Mutating a nanobody against the Doc toxin

The target was the death on curing protein (Doc toxin) from Leptolyngbyaceae: MFEVIWLPVALDDLDRQFDFLNEKNADAADRAVRAILNASASLSNAPERGLLIPNTDQRKLRVFFGKYGYMLYYRIENQQVFILRVHHGREQRL

The starting nanobody, numbered sequentially along its chain, was: QVQLQESGGGLVQAGSSLRLACAATGSVTGIGRAGWYRQAPGKQRGMVAIINRDGSTGYADSVKGRFTISRDNAKNTVYLQMNSLKPEDTATYYCHAFLQILVNGVVLHEPYWGQGTQVTVSS

This is the structural model for those sequences.
């Protein structure tokens, strides 16, 4: 099993996703954060299932939620998964 | 079992002060972003105050200058100091926090809501 480690910048990303939804619907914000955290936890098993980003050591995994969902960016090193960023599905960043 | 427990609510007269506390209990190793929210009967739950991971704060316009949120990281507790209370502040107050919890030697980051504490401000 792989240890899943959230980098500080990824935790900041998670906070931003919560804040955005919580302005509109606190229940939706709770569910979105839960979906993101559950998806990250799932990477402890079979972490290579995310799409490898070409010419990098990074992978991305879609989190299904609402219309657009979220994208987790991570890398695998040894027996560890480092969560690097969390983007909303309409946010197109590398 | 990890929980958030609110305390400090009650019935007070307008102009009084109250201090709410939200204590994290269980295998908690840290408290991150947290906030206080309130819901009056027939209303949607609304943000009252937030405190970010870096300690910066935000407030609803209706409470600015009267309410202060703070966090004691050593006690894993979030506070809401409520001064100059008005009847309009009457509501159930809920805390929400992202807690760092230790499970089988692994630190997890999990959101929690408290059960709520009633604040009633009369006349």

All structures and binding outcomes here were computed predictions, and none was measured in an experiment.

Step 1. R53K changed a CDR2 arginine that lay against target L11 and formed a salt bridge with target D15. Once lysine was in the sequence, predicted affinity was far lower, and the starting design remained the baseline. The variant could not be placed reliably on the target. Since lysine kept the positive charge, arginine's reach or its broad hydrogen-bonding head probably mattered too.

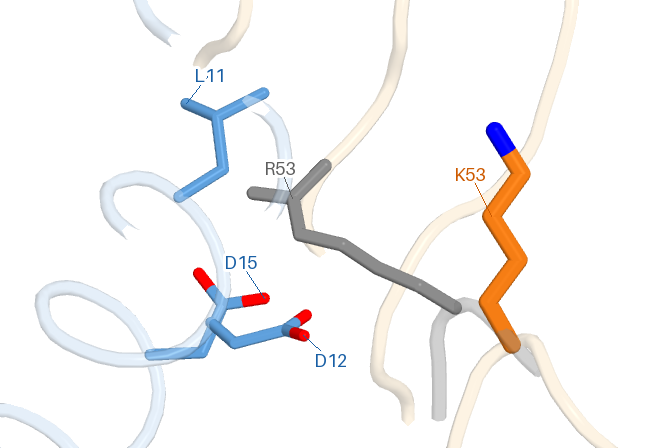
R53K beside target L11, D12 and D15, with the old side chain in gray, the new one in orange and target residues in blue. The close-ups each come from a single predicted structure, whose polar contacts are dashed; a bond that most other predictions lack is treated as absent in the text.

Step 2. R33L+R53K paired that lysine with a change in CDR1, where R33 rested on target D15 and made a salt bridge to target D19. Modelled binding worsened sharply, and the pair was dropped. No trustworthy complex emerged. Leucine could not replace a salt bridge, but R53K had been very costly alone, so leucine's share was unclear.

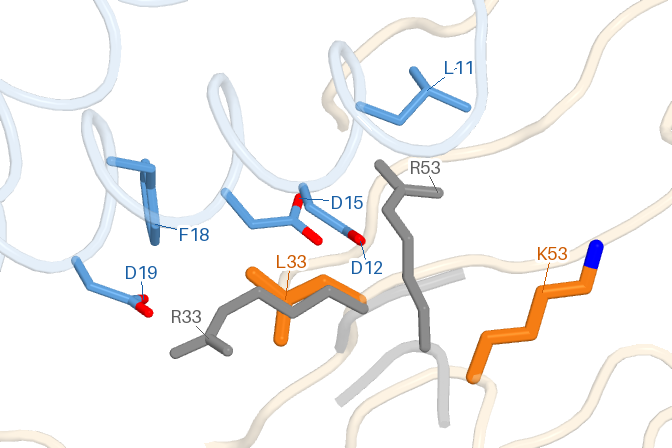
R33L+R53K laid onto the earlier design's pose, with target L11, D12, D15, F18 and D19.

Step 3. R33N put a short, neutral amide in place of the arginine touching target D15 and D19. In short, binding was predicted to be worse, and the baseline stood. The binding mode was uncertain, but asparagine presumably lacked the length and charge to serve those aspartates.

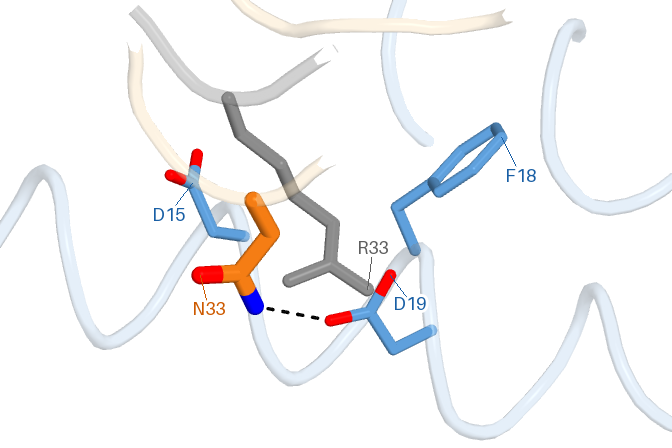
R33N with target D15, F18 and D19.

Step 4. H96W enlarged the CDR3 histidine that sat against target F18. This seemed to hurt predicted binding badly, so histidine stayed. There was no dependable arrangement to inspect, though the double ring may have been too bulky for the space beside F18.

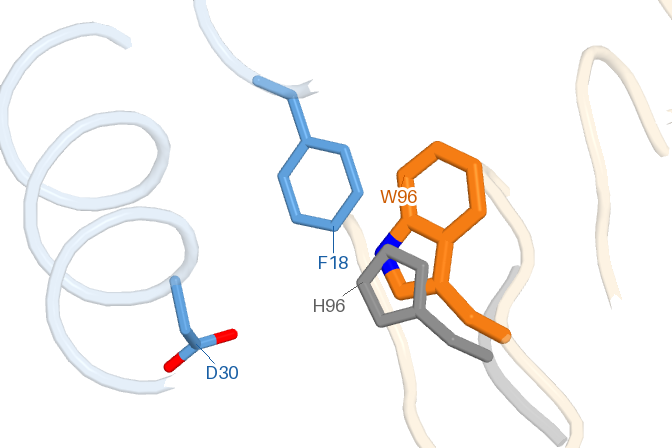
H96W with target F18 and D30.

Step 5. F98M replaced a CDR3 ring that contacted the hydrophobic target residues L14, F18 and V33. With methionine in place, predicted affinity was far higher, and this became the baseline. M98 itself only grazed target L14. Elsewhere, binder framework Y37 settled against target F18, while binder R53 gained contact with target P8 and a hydrogen bond to its backbone. A slimmer, flexible side chain may have let the whole nanobody seat better, even at the cost of its own contacts.

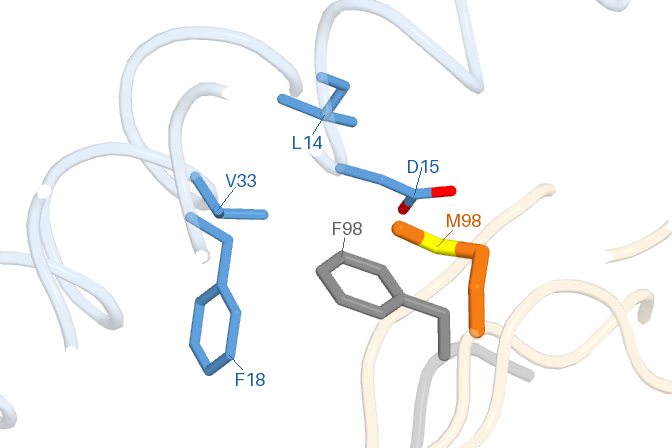
F98M with target L14, D15, F18 and V33.

Step 6. R33L, now alone, removed the arginine that lay on target D15 and paired with target D19. Computed binding worsened greatly against the F98M baseline, and the mutation was discarded. The model found no convincing placement. As with asparagine, losing a positive charge beside two acidic residues was a plausible cause.

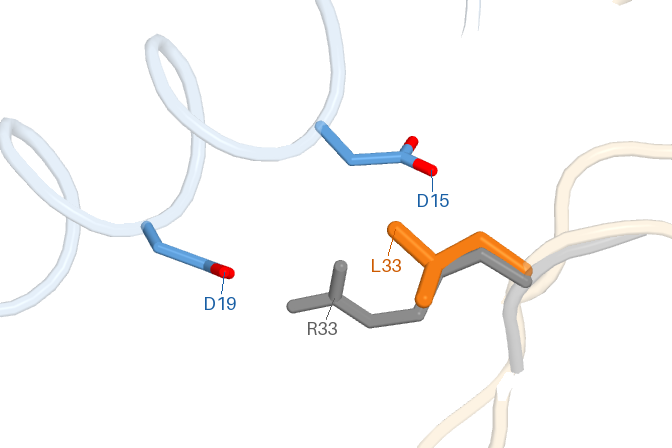
R33L laid onto the earlier design's pose, with target D15 and D19.

Step 7. R53S shortened an arginine that by now touched target P8, hydrogen-bonded to its backbone and formed a salt bridge with target D12. The upshot was much worse predicted binding, so R53 was retained. The complex was too uncertain to yield contacts, but serine was probably too short to reach those partners and offered D12 no opposite charge.

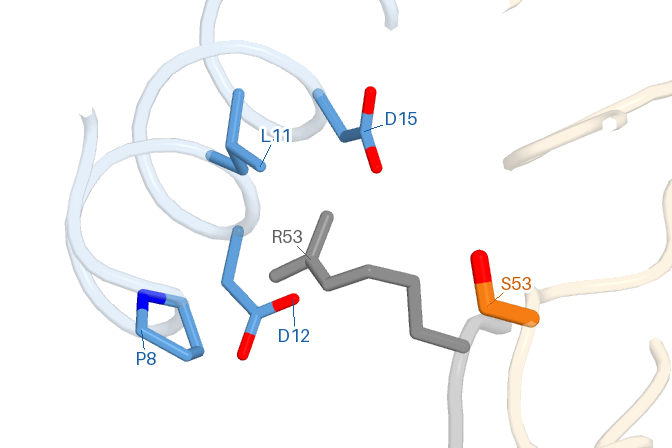
R53S with target P8, L11, D12 and D15.

Step 8. H96G stripped away the side chain resting on target F18. It appeared to do heavy damage to predicted binding and was not kept. Again no reliable docking emerged. Taken with H96W, this suggested that the position needed a side chain of moderate size, although glycine might also have loosened the base of CDR3.

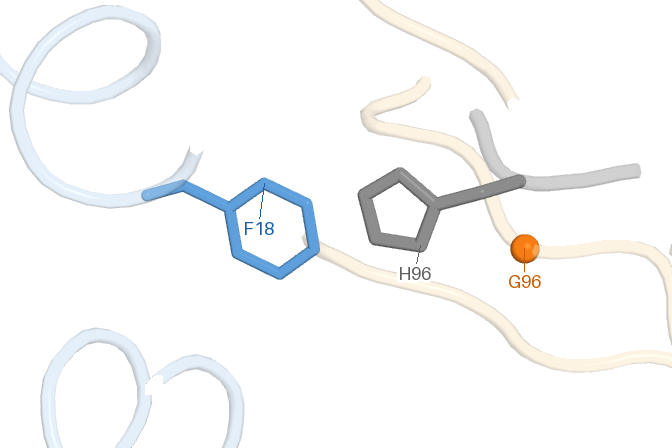
H96G with target F18.

Step 9. H109W+P111V changed two CDR3 residues. H109 touched target L11, while P111 lay across target V33, R34 and L37 and made a backbone hydrogen bond to R34. Once both were in, predicted affinity was higher, and they joined F98M in the baseline. W109 spread over target W6, L11 and L37, and V111 kept the contact and backbone bond with R34. Binder Y37 gained a hydrogen bond to target N22 and contact with target A26, and binder R33 bonded to the backbone of target D15. In exchange, binder E110 lost its salt bridge to target R34, and binder R53 and W113 stopped leaning on target P8 and F18, respectively. Wider hydrophobic coverage and a less constrained backbone were both plausible benefits, but this step could not separate them.

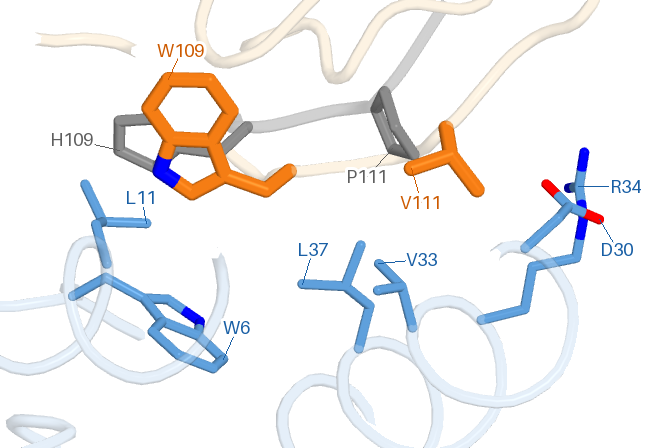
H109W+P111V with target W6, L11, D30, V33, R34 and L37.

Step 10. R53V put a branched hydrophobic residue where arginine touched target L11, bonded to the backbone of target P8 and paired with target D12. Modelled binding worsened steeply, leaving the baseline unchanged. Valine still met L11 and made a backbone hydrogen bond to target D15, but both of arginine's polar links were gone, as was binder R33's bond to the D15 backbone. Hydrophobic contact with L11 was apparently not enough.

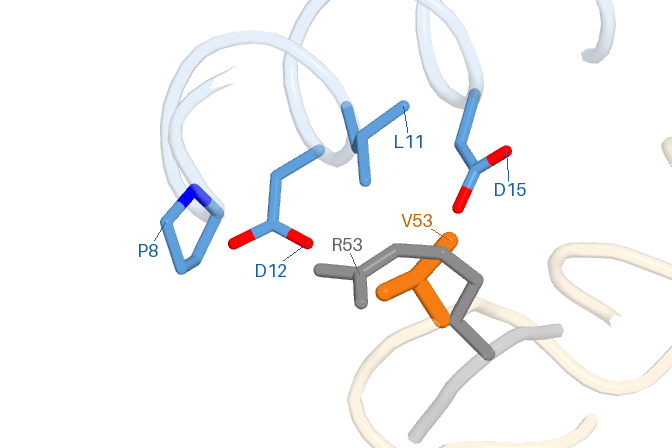
R53V with target P8, L11, D12 and D15.

Step 11. R33K+V111P swapped the CDR1 arginine for lysine and restored the CDR3 proline. R33 had contacted target D15 and F18, bonded to the D15 backbone and made salt bridges with D15 and D19, while V111 had held target R34. The short version was that predicted binding fell a long way, and neither mutation was carried forward. K33 kept contact with D15 and the bridge to D19 but lost the rest. P111 regained target V33 and L37, and binder R53 again leaned on target P8. However, binder Y37 let go of target N22 and A26, and binder R45 lost its salt bridge to target D27. The framework seemed to have shifted, though the pair did not reveal which mutation was responsible.

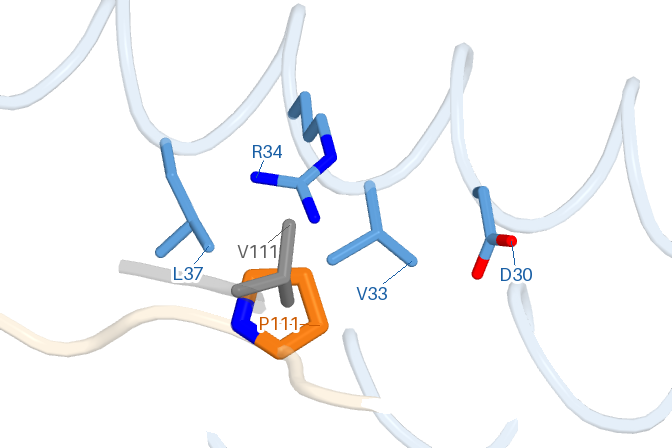
V111P with target D30, V33, R34 and L37.

Step 12. R53S came up again, this time on the baseline carrying W109 and V111, where arginine engaged target P8, L11 and D12. With serine in the sequence, expected affinity was lower, so arginine stayed. S53 hydrogen-bonded to target D15 through both backbone and side chain, and binder N52 moved against D15 as well. Binder D54, however, ended up near target D12. Trading a salt bridge for two neighboring negative charges probably outweighed the new bonds.

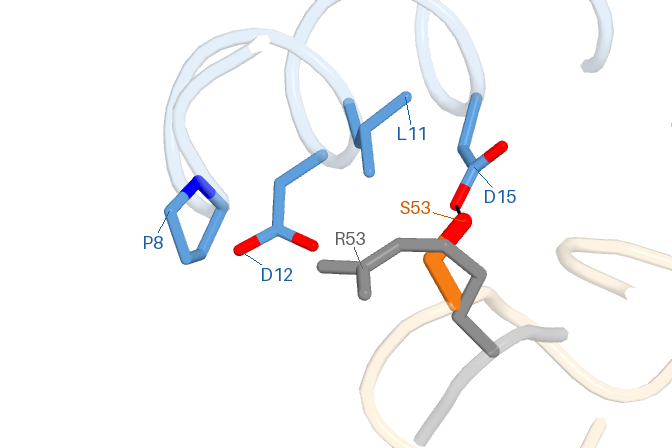
R53S with target P8, L11, D12 and D15.

Step 13. N52Y replaced a CDR2 asparagine that only brushed target D15. Predicted binding improved, and the mutation entered the baseline. Y52 lay against target D15 and D19 and hydrogen-bonded to D19, while binder R33 gave up its bond to the D15 backbone. Tyrosine likely suited this spot because its ring spanned a gap to the helix while still offering a polar group to an aspartate.

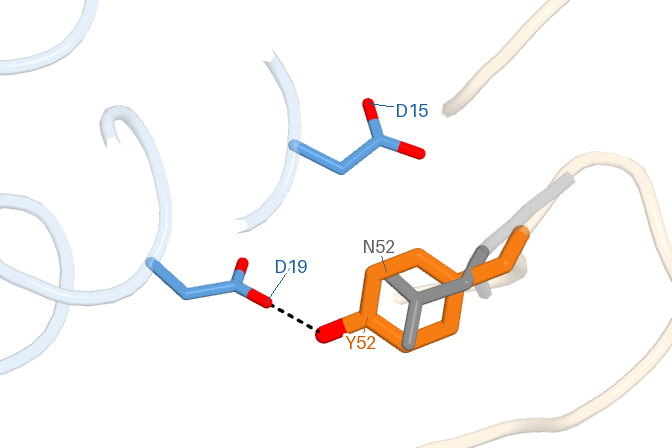
N52Y with target D15 and D19.

Step 14. I50F enlarged a CDR2 residue that made only glancing contact with target F18, D19 and N22. It seemed to hurt computed binding, and isoleucine was kept. The ring found no consistent partner on the target. Binder R33 and R45 lost their salt bridges to target D15 and D27, respectively, and binder H96 lost its packing against target D30. The extra bulk may have disturbed its neighbors without adding anything itself.

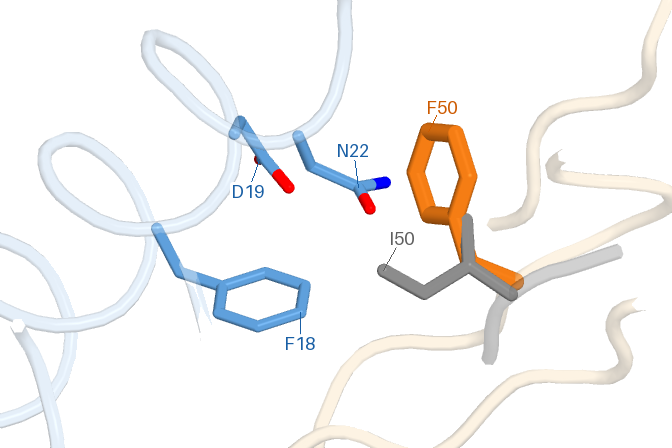
I50F with target F18, D19 and N22.

Step 15. R33K, on its own, replaced an arginine that now made a salt bridge to target D15 and lay against target F18. Once lysine was in, predicted affinity was much lower, and the baseline held. K33 touched D15 and paired with target D19 but left F18. Binder R53 and V111 picked up target P8 and V33, respectively, yet binder Y37 lost target N22 and A26, as in step 11. Charge alone again fell short, perhaps because arginine's flat head against F18 helped set the nanobody's angle.

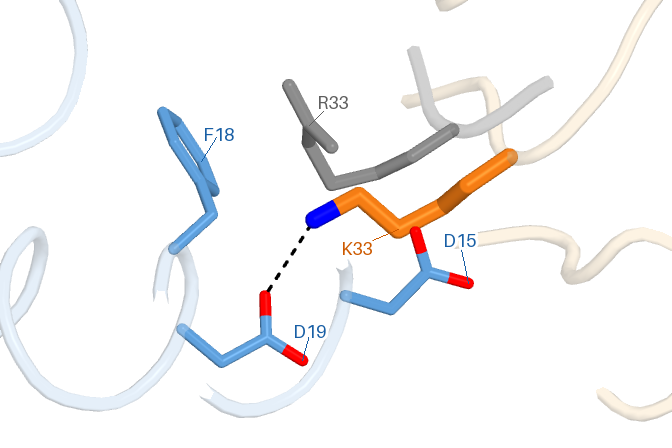
R33K with target D15, F18 and D19.

Step 16. V111P, also alone, replaced the valine that touched target R34 and made a backbone hydrogen bond to it. Modelled binding worsened by a wide margin, so valine remained. Proline kept both interactions and reached target L37, but binder W109 lost L37, binder M98 lost target L14, and binder H96 no longer rested on target D30. Binder Y37 gained target F18. The rigid proline probably pulled the rest of CDR3 out of position. This supported a contribution from valine itself, at least alongside W109.

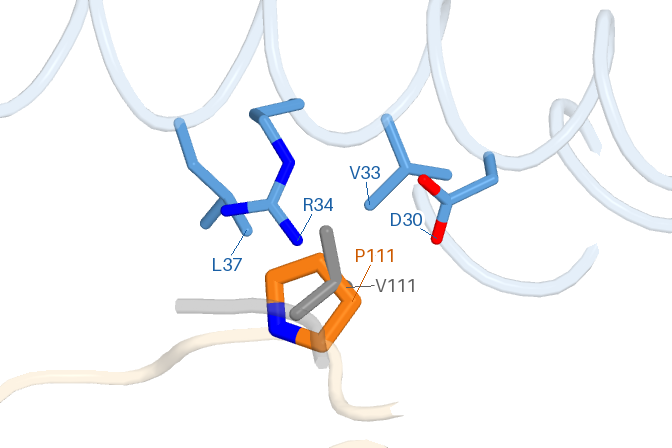
V111P with target D30, V33, R34 and L37.

The best design overall was the baseline from step 13, N52Y+F98M+H109W+P111V, which had a confidently modelled interface and was predicted to bind far better than the start. Its sequence was: QVQLQESGGGLVQAGSSLRLACAATGSVTGIGRAGWYRQAPGKQRGMVAIIYRDGSTGYADSVKGRFTISRDNAKNTVYLQMNSLKPEDTATYYCHAMLQILVNGVVLWEVYWGQGTQVTVSS

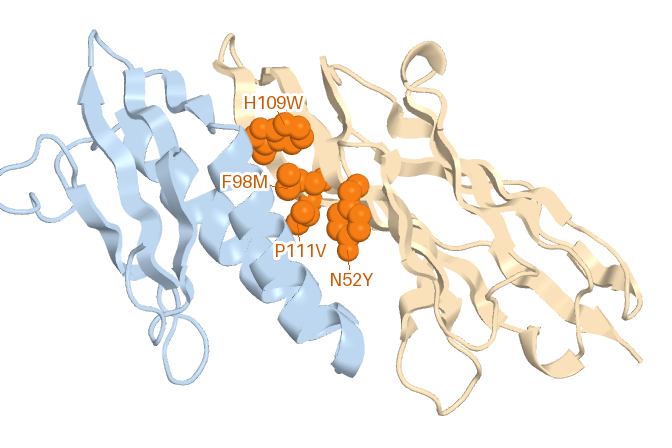
The whole final complex, with the target in pale blue, the binder in pale orange and the side chains that differ from the start as orange spheres.

Along the target's acidic stretch of D12, D15 and D19, the predictions favored arginine at binder positions 33 and 53, with tyrosine at 52. Each arginine combined a salt bridge with contact on a hydrophobic target residue, F18 or L11, and every replacement tried fared worse, including lysine.

For the target's hydrophobic patch of W6, L11, L14 and L37, they favored flexible methionine at binder position 98 and tryptophan at 109 together with valine at 111, although the tryptophan was never tested alone. Binder 96 did best as a medium-sized histidine, touching target F18 and hydrogen-bonding to target D30. The unmutated framework added polar links, from binder Y37, Q44, R45 and W113 to target N22, the K24 backbone, D27 and D30, respectively.

The predictions argued against phenylalanine at binder positions 50 and 98, tryptophan or glycine at 96, and proline at 111. They also argued against judging a residue only by its own contacts, since at both 98 and 111 the preferred side chain touched less of the target than the one it replaced.